The target is a DUF6894 family protein from Rhizobium.

Target sequence: MSTTRCGRFFFNIRSEQDLIRDYSGSVLPDIETAISAALVGGLQIRPDAGCLRHPQQFEITSEDGKLVAIVPIDY

Starting nanobody (VHH) binder, numbered sequentially along the chain: QLQLVESGGGLVQAGGSLRLSCTASGSTLGMGWFRQGPGKEREFVAYIITSGGNTYYADSVKGRFTISRDNAKNTLYLQMNSLKSEDTAVYYCAAIYERGIRIKRVWGKGTRVTVSS

All structures here are modeled, so every effect on binding is a prediction, not a measurement.

## Design 1

The binder's Ile103 rests against target Ile35, Ile70 and Val71 and shares a backbone hydrogen bond with Ile70. What does leucine in place of Ile103 do?

Result: The design ranks better and becomes the incumbent, the base for further mutations. Leucine keeps these interactions except the packing against Ile70, and binder Arg102 gains a hydrogen bond to target Gln57. Its different branching may suit this hydrophobic patch in the present setting.

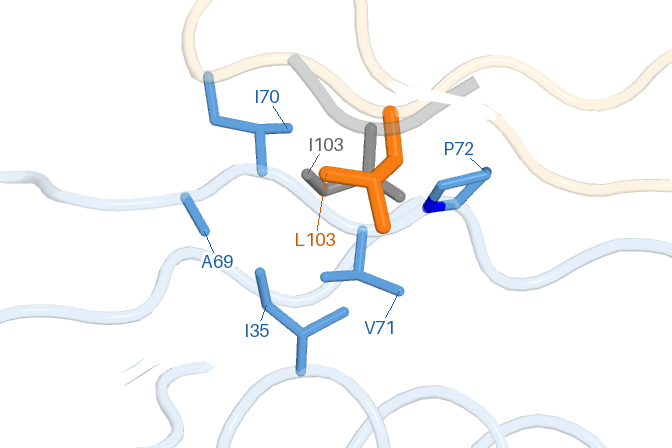
Leucine (orange) in place of Ile103 (gray), with target residues including Ile35, Ile70 and Val71 in blue. In every panel, a dashed line is a polar contact in that particular model; the discussion ignores those that don't recur across predictions.

## Design 2

Binder Tyr47 lies against target Leu43, while binder Ile49 grazes target Ser36, Leu39 and Val40. How do arginine in place of Tyr47 and tyrosine in place of Ile49 fare?

Result: Predicted affinity falls, and the incumbent stays. Arg47 keeps the Leu43 contact and hydrogen-bonds to the backbone of target Leu39, a residue Tyr49 also touches. Charge or bulk may be awkward against this largely nonpolar helix.

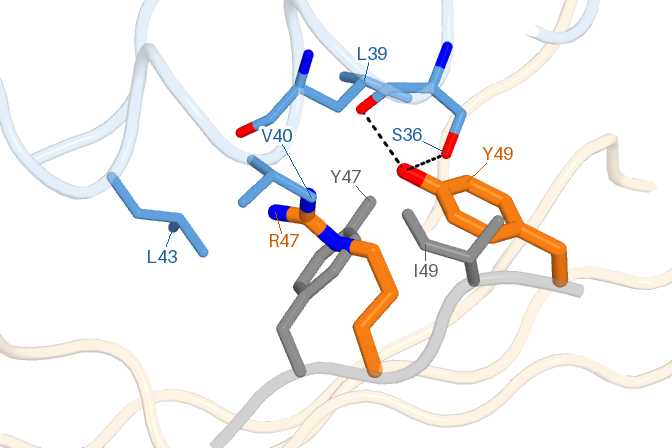
Arginine in place of Tyr47 and tyrosine in place of Ile49, near target Leu39, Val40 and Leu43.

## Design 3

Binder Tyr56 touches target Val40, and binder Arg105 meets target Asp74 through a salt bridge and a hydrogen bond to its backbone. What follows from histidine in place of Tyr56 and serine in place of Arg105?

Result: The design ranks far worse and is dropped. Its placement on the target is too uncertain to assign contacts. Serine cannot form a salt bridge, but either mutation could be responsible.

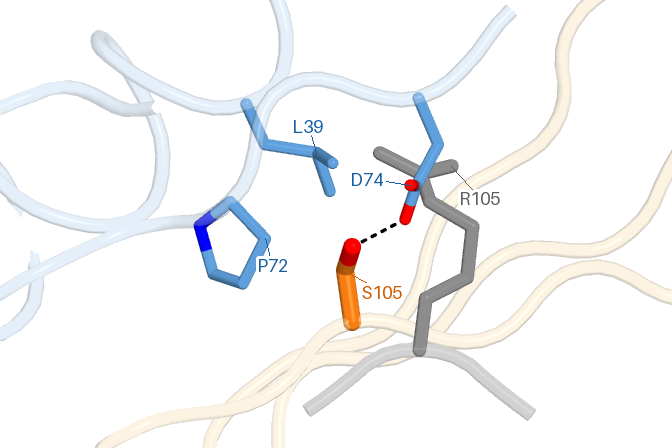
Serine in place of Arg105, with target Leu39, Pro72 and Asp74.

## Design 4

Binder Glu98 only brushes target Ile35. Does reversing the charge, with arginine in place of Glu98, matter?

Result: Predicted affinity rises, and Arg98 joins the incumbent. It makes no lasting target contact, although binder Ile49 now settles against target Val40. The contacts offer no direct explanation, but a positive charge may suit acidic target residues such as Glu32.

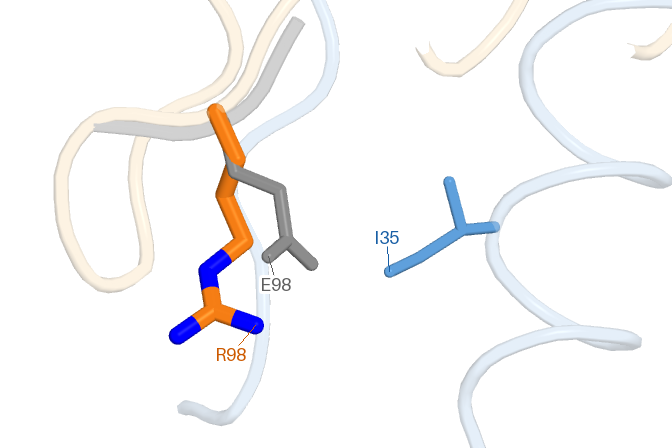
Arginine in place of Glu98, beside target Ile35.

## Design 5

Binder Leu103 contacts target Ile35 and Val71 and pairs with the backbone of target Ile70. What happens with isoleucine back in place of Leu103?

Result: The reversal is predicted to impair binding, so leucine stays. Isoleucine adds packing against target Ile70 and Pro72, and binder Arg98 hydrogen-bonds to the backbone of target Val68. However, binder Ile96 and Arg105 lose target Pro72, and binder Ile49 loses target Val40, which may outweigh those gains.

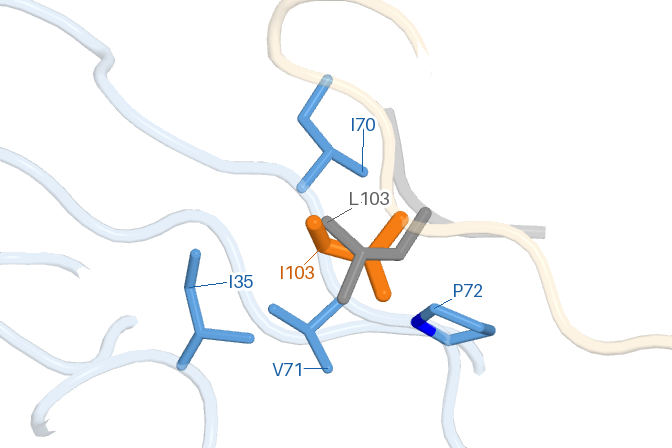
Isoleucine in place of Leu103, among target Ile35, Ile70, Val71 and Pro72.

## Design 6

Binder Tyr47 and Arg102 lean on target Leu43 and Ile70, respectively. How does the design fare with glycine in place of Tyr47 and asparagine in place of Arg102?

Result: Predicted affinity falls sharply, and neither mutation is kept. Gly47 holds no stable contact, Asn102 scarcely reaches target Ile70, and binder Ile49 loses target Val40. Reduced nonpolar packing is the likely cost, though the two effects cannot be separated here.

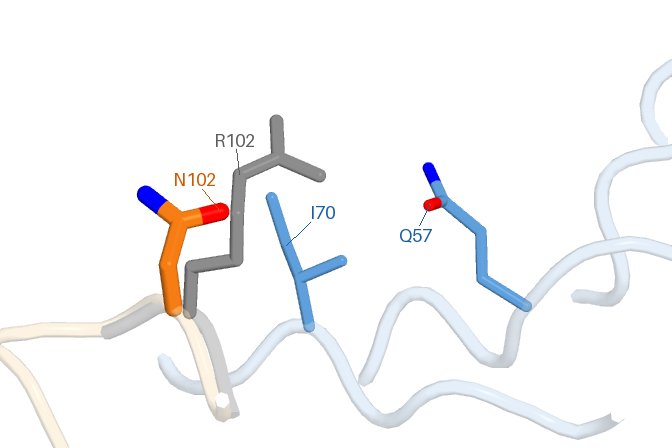
Asparagine in place of Arg102, near target Gln57 and Ile70.

## Design 7

Binder Leu103 sits against target Ile35 and Val71. What is the effect of a similarly sized polar residue, asparagine, in place of Leu103?

Result: This design ranks far worse, leaving the incumbent unchanged. Asn103 hydrogen-bonds to the backbone of target Ile70 and touches Val71, but loses Ile35. Binder Phe34 and Trp107 also lose target Tyr75, and binder Arg105 loses its bond to the backbone of target Asp74. Burying an amide among hydrophobic side chains is probably costly.

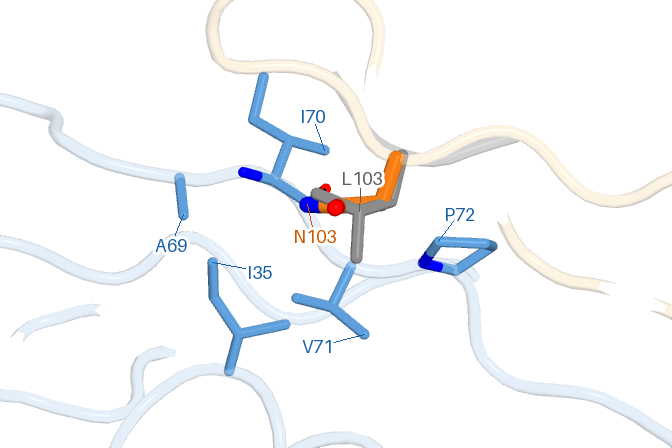
Asparagine in place of Leu103, facing target Ile35, Ile70 and Val71.

## Design 8

Binder Gly52 has no consistent contact with the target. What does serine in place of Gly52 do?

Result: The ranking is about the same, and glycine stays. Serine finds no steady partner either, suggesting that this position lies outside the interface.

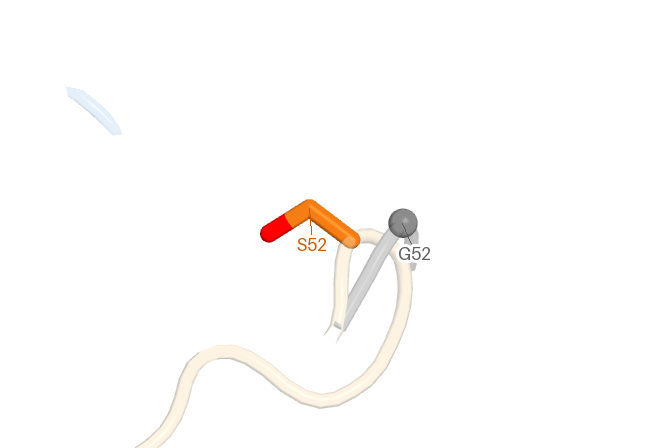
Serine in place of Gly52, with no target residue close enough to show.

## Design 9

Binder Ile96 touches target Leu39 and Pro72. How does aspartate in place of Ile96 compare?

Result: Predicted affinity is essentially unchanged, so the incumbent stands. Asp96 keeps target Leu39 but loses Pro72. Binder Arg42 gains contact with target Tyr75, while binder Arg105 loses its hydrogen bond to the backbone of target Asp74. These changes may roughly cancel.

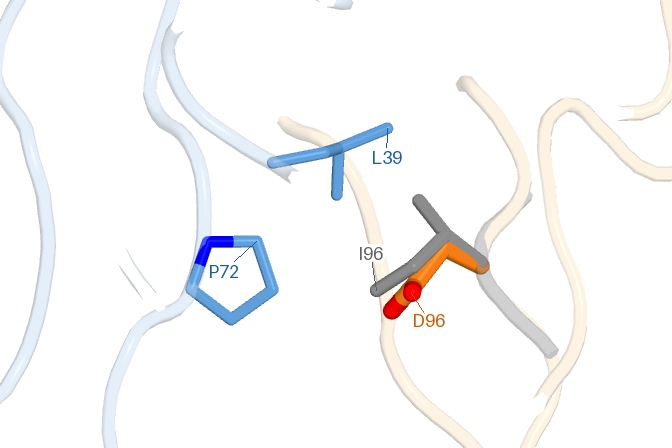
Aspartate in place of Ile96, beside target Leu39 and Pro72.

## Design 10

Binder Ile96 contacts target Leu39 and Pro72, and binder Leu103 contacts target Ile35 and Val71. What comes of combining aspartate in place of Ile96 with isoleucine in place of Leu103?

Result: The pair is predicted to improve binding, and both enter the incumbent alongside Arg98. The contact changes of Design 9 recur, but Ile103 now reaches target Pro72 while keeping leucine's interactions. Neither mutation helps alone, so isoleucine may be useful here because it covers the proline that Asp96 vacates.

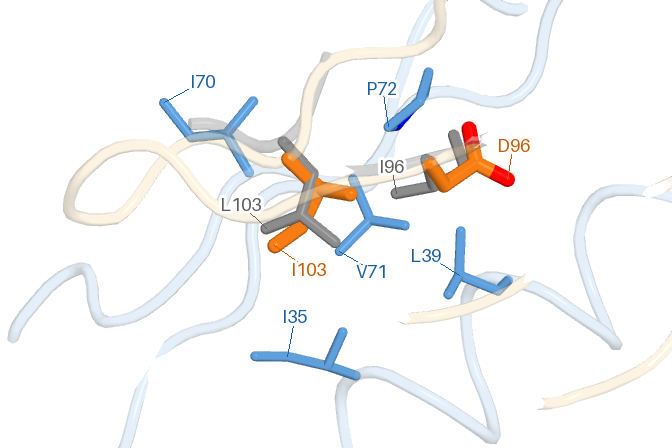
Aspartate in place of Ile96 and isoleucine in place of Leu103, with target Ile35, Leu39, Val71 and Pro72.

## Design 11

Binder Tyr47 presses against target Leu43. What changes with asparagine in place of Tyr47?

Result: Predicted affinity falls steeply, and tyrosine is retained. Asn47 merely skims target Val40. Although binder Ile103 gains target Leu39, binder Phe34 and Phe44 lose target Leu43, and binder Arg42 loses target Tyr75. The tyrosine ring probably supports a whole aromatic cluster around that Leu43.

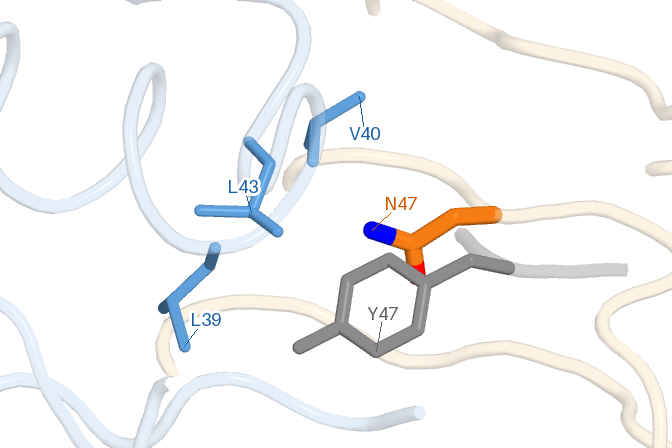
Asparagine in place of Tyr47, near target Leu39, Val40 and Leu43.

## Design 12

Binder Ile101 touches target Leu67, Val68 and Ile70, with a backbone hydrogen bond to Ile70, which binder Arg102 also contacts. How do valine in place of Ile101 and leucine in place of Arg102 perform?

Result: The design ranks about level with the incumbent, which stays. Val101 keeps only Val68 and the backbone bond, while Leu102 still covers Ile70. Binder Arg98 and Ile103 gain packing against target Ile35 and Ile70, respectively, perhaps compensating for the smaller valine.

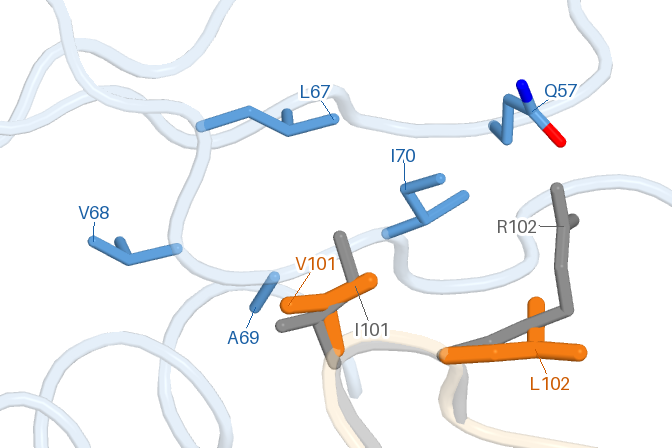
Valine in place of Ile101 and leucine in place of Arg102, along target Leu67, Val68 and Ile70.

## Design 13

Binder Arg102 lies across target Ile70. Does isoleucine in place of Arg102 make a difference?

Result: Predicted affinity holds roughly steady, and arginine remains. Ile102 keeps the contact, while other packing against target Ile70 passes from binder Ile101 to Ile103. As leucine also suggests, a carbon-rich side chain seems sufficient here, with or without charge.

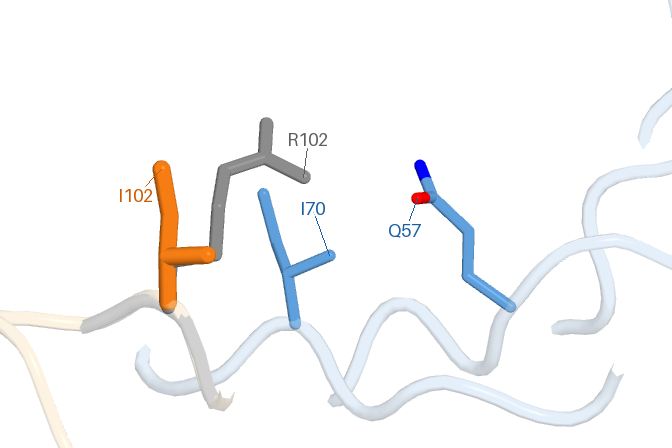
Isoleucine in place of Arg102, beside target Gln57 and Ile70.

## Design 14

Binder Ile49 contacts target Ser36 and Val40, and binder Arg105 now rests on target Pro72. What happens with serine in place of Ile49 and leucine in place of Arg105?

Result: The pair is predicted to impair binding severely and is discarded. No reliable bound arrangement emerges. Design 3 also replaces Arg105 and behaves similarly, hinting that this arginine matters, but the smaller, polar Ser49 could also be to blame.

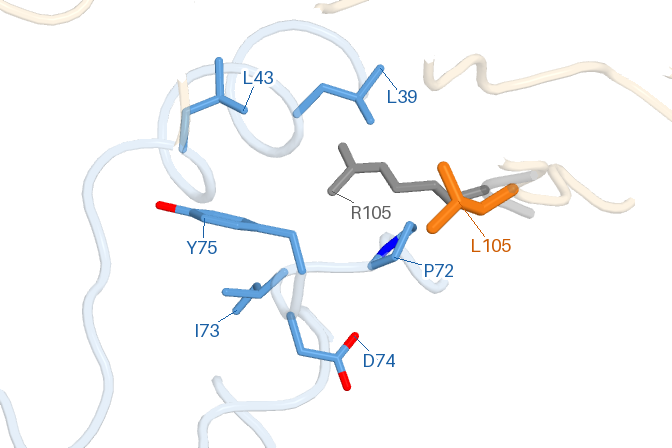
Leucine in place of Arg105, overlaid on the earlier design's pose, near target Pro72, Asp74 and Tyr75.

## Design 15

Binder Asn54 makes no sustained target contact. How does serine in place of Asn54 rank?

Result: It ranks much like the incumbent and is not carried forward. Ser54 also lacks a steady contact, so the target probably senses little of the exchange.

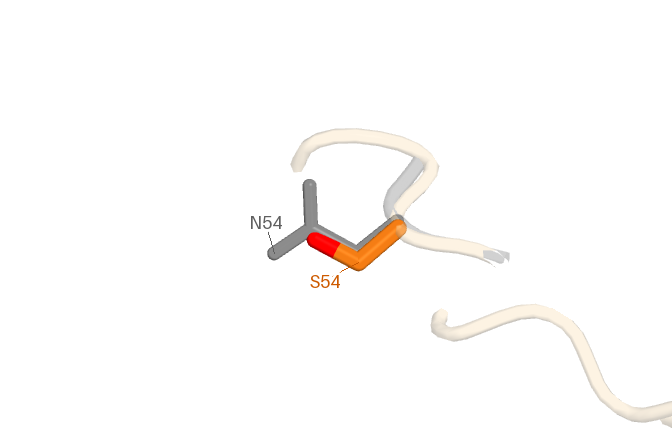
Serine in place of Asn54, with no target residue within drawing range.

## Design 16

Binder Gly52 has no regular partner on the target. What does an added charge, aspartate in place of Gly52, bring?

Result: Predicted binding hardly changes, and the incumbent remains. Like serine, aspartate forms no persistent contact, consistent with a position exposed to solvent.

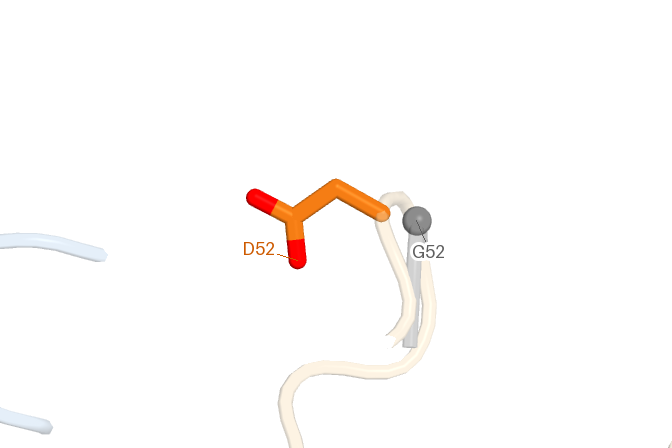
Aspartate in place of Gly52, with no target residue near enough to appear.

## Design 17

Binder Ile103 nestles against target Ile35, Val71 and Pro72. What is the effect of tyrosine in place of Ile103?

Result: The design ranks far worse, so isoleucine stays. On the target, Tyr103 keeps Ile35, Val71 and the Ile70 backbone bond but trades Pro72 for Ala69. Binder Ile49 loses target Ser36, and binder Arg98 loses the salt bridge it makes with target Glu32 in the incumbent. The bulky ring may nudge the binder out of position.

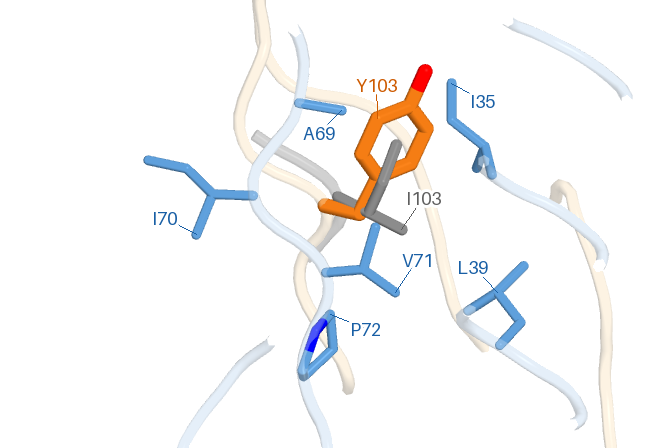
Tyrosine in place of Ile103, among target Ile35, Ala69, Val71 and Pro72.

## Design 18

Binder Tyr47 contacts target Leu43, and binder Arg98 forms a salt bridge with target Glu32. What follows from asparagine in place of Tyr47 and lysine in place of Arg98?

Result: Predicted affinity falls a long way, and neither mutation is adopted. Lys98 holds no steady contact. Binder Asn47 and Phe44 meet target Val40, and binder Ile103 gains target Leu39 and Ile70. However, binder Phe34 and Phe44 lose target Leu43, and Phe44 also loses target Tyr75. Asn47 alone is very damaging in Design 11, so lysine's share is unknown.

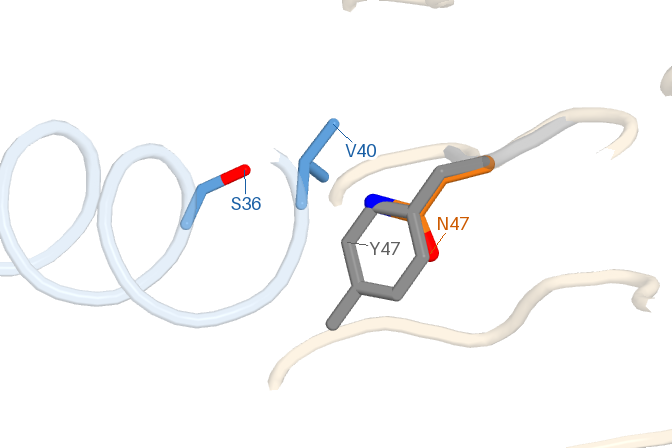
Asparagine in place of Tyr47, with the old binder overlaid on the new pose, near target Ser36 and Val40.

## What the predictions favor

Design 10 is the best overall and ranks far better than the start. It carries aspartate in place of Ile96 and arginine in place of Glu98, with position 103 back at isoleucine.

Final sequence: QLQLVESGGGLVQAGGSLRLSCTASGSTLGMGWFRQGPGKEREFVAYIITSGGNTYYADSVKGRFTISRDNAKNTLYLQMNSLKSEDTAVYYCAADYRRGIRIKRVWGKGTRVTVSS

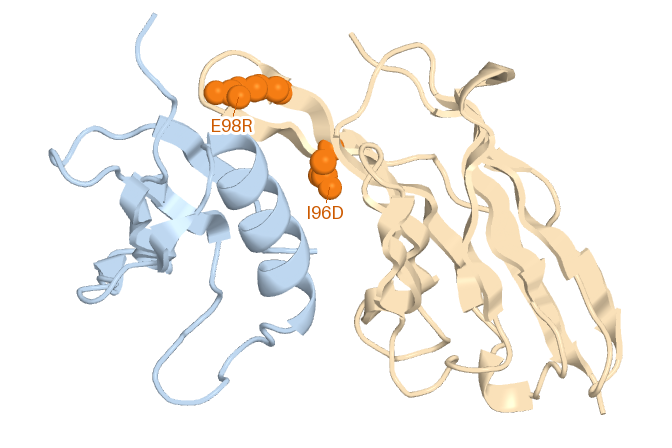
The final complex, with the target pale blue, the binder pale orange and side chains that differ from the start as orange spheres.

The predictions favor a binder that pairs its backbone at positions 101 and 103 with target Ile70 and covers the neighboring hydrophobic helix. Binder position 103 needs a branched aliphatic side chain against target Ile35 and Val71: leucine ranks better alongside binder Ile96, and isoleucine alongside Asp96. Tyrosine is favored at binder position 47, where it joins Phe34 and Phe44 around target Leu43. Arginine is preferred to glutamate at binder position 98, within reach of target Glu32.

Keeping binder Ile49 and Tyr56 against target Val40, and binder Arg105 against target Pro72, is prudent, although the evidence comes only from paired mutations. The binder tolerates isoleucine at 102, valine at 101 together with leucine at 102, and the small polar replacements tried at 52 and 54. The clearest things to avoid, for predicted binding, are a polar amide or bulky ring at 103 and the loss of the aromatic side chain at 47.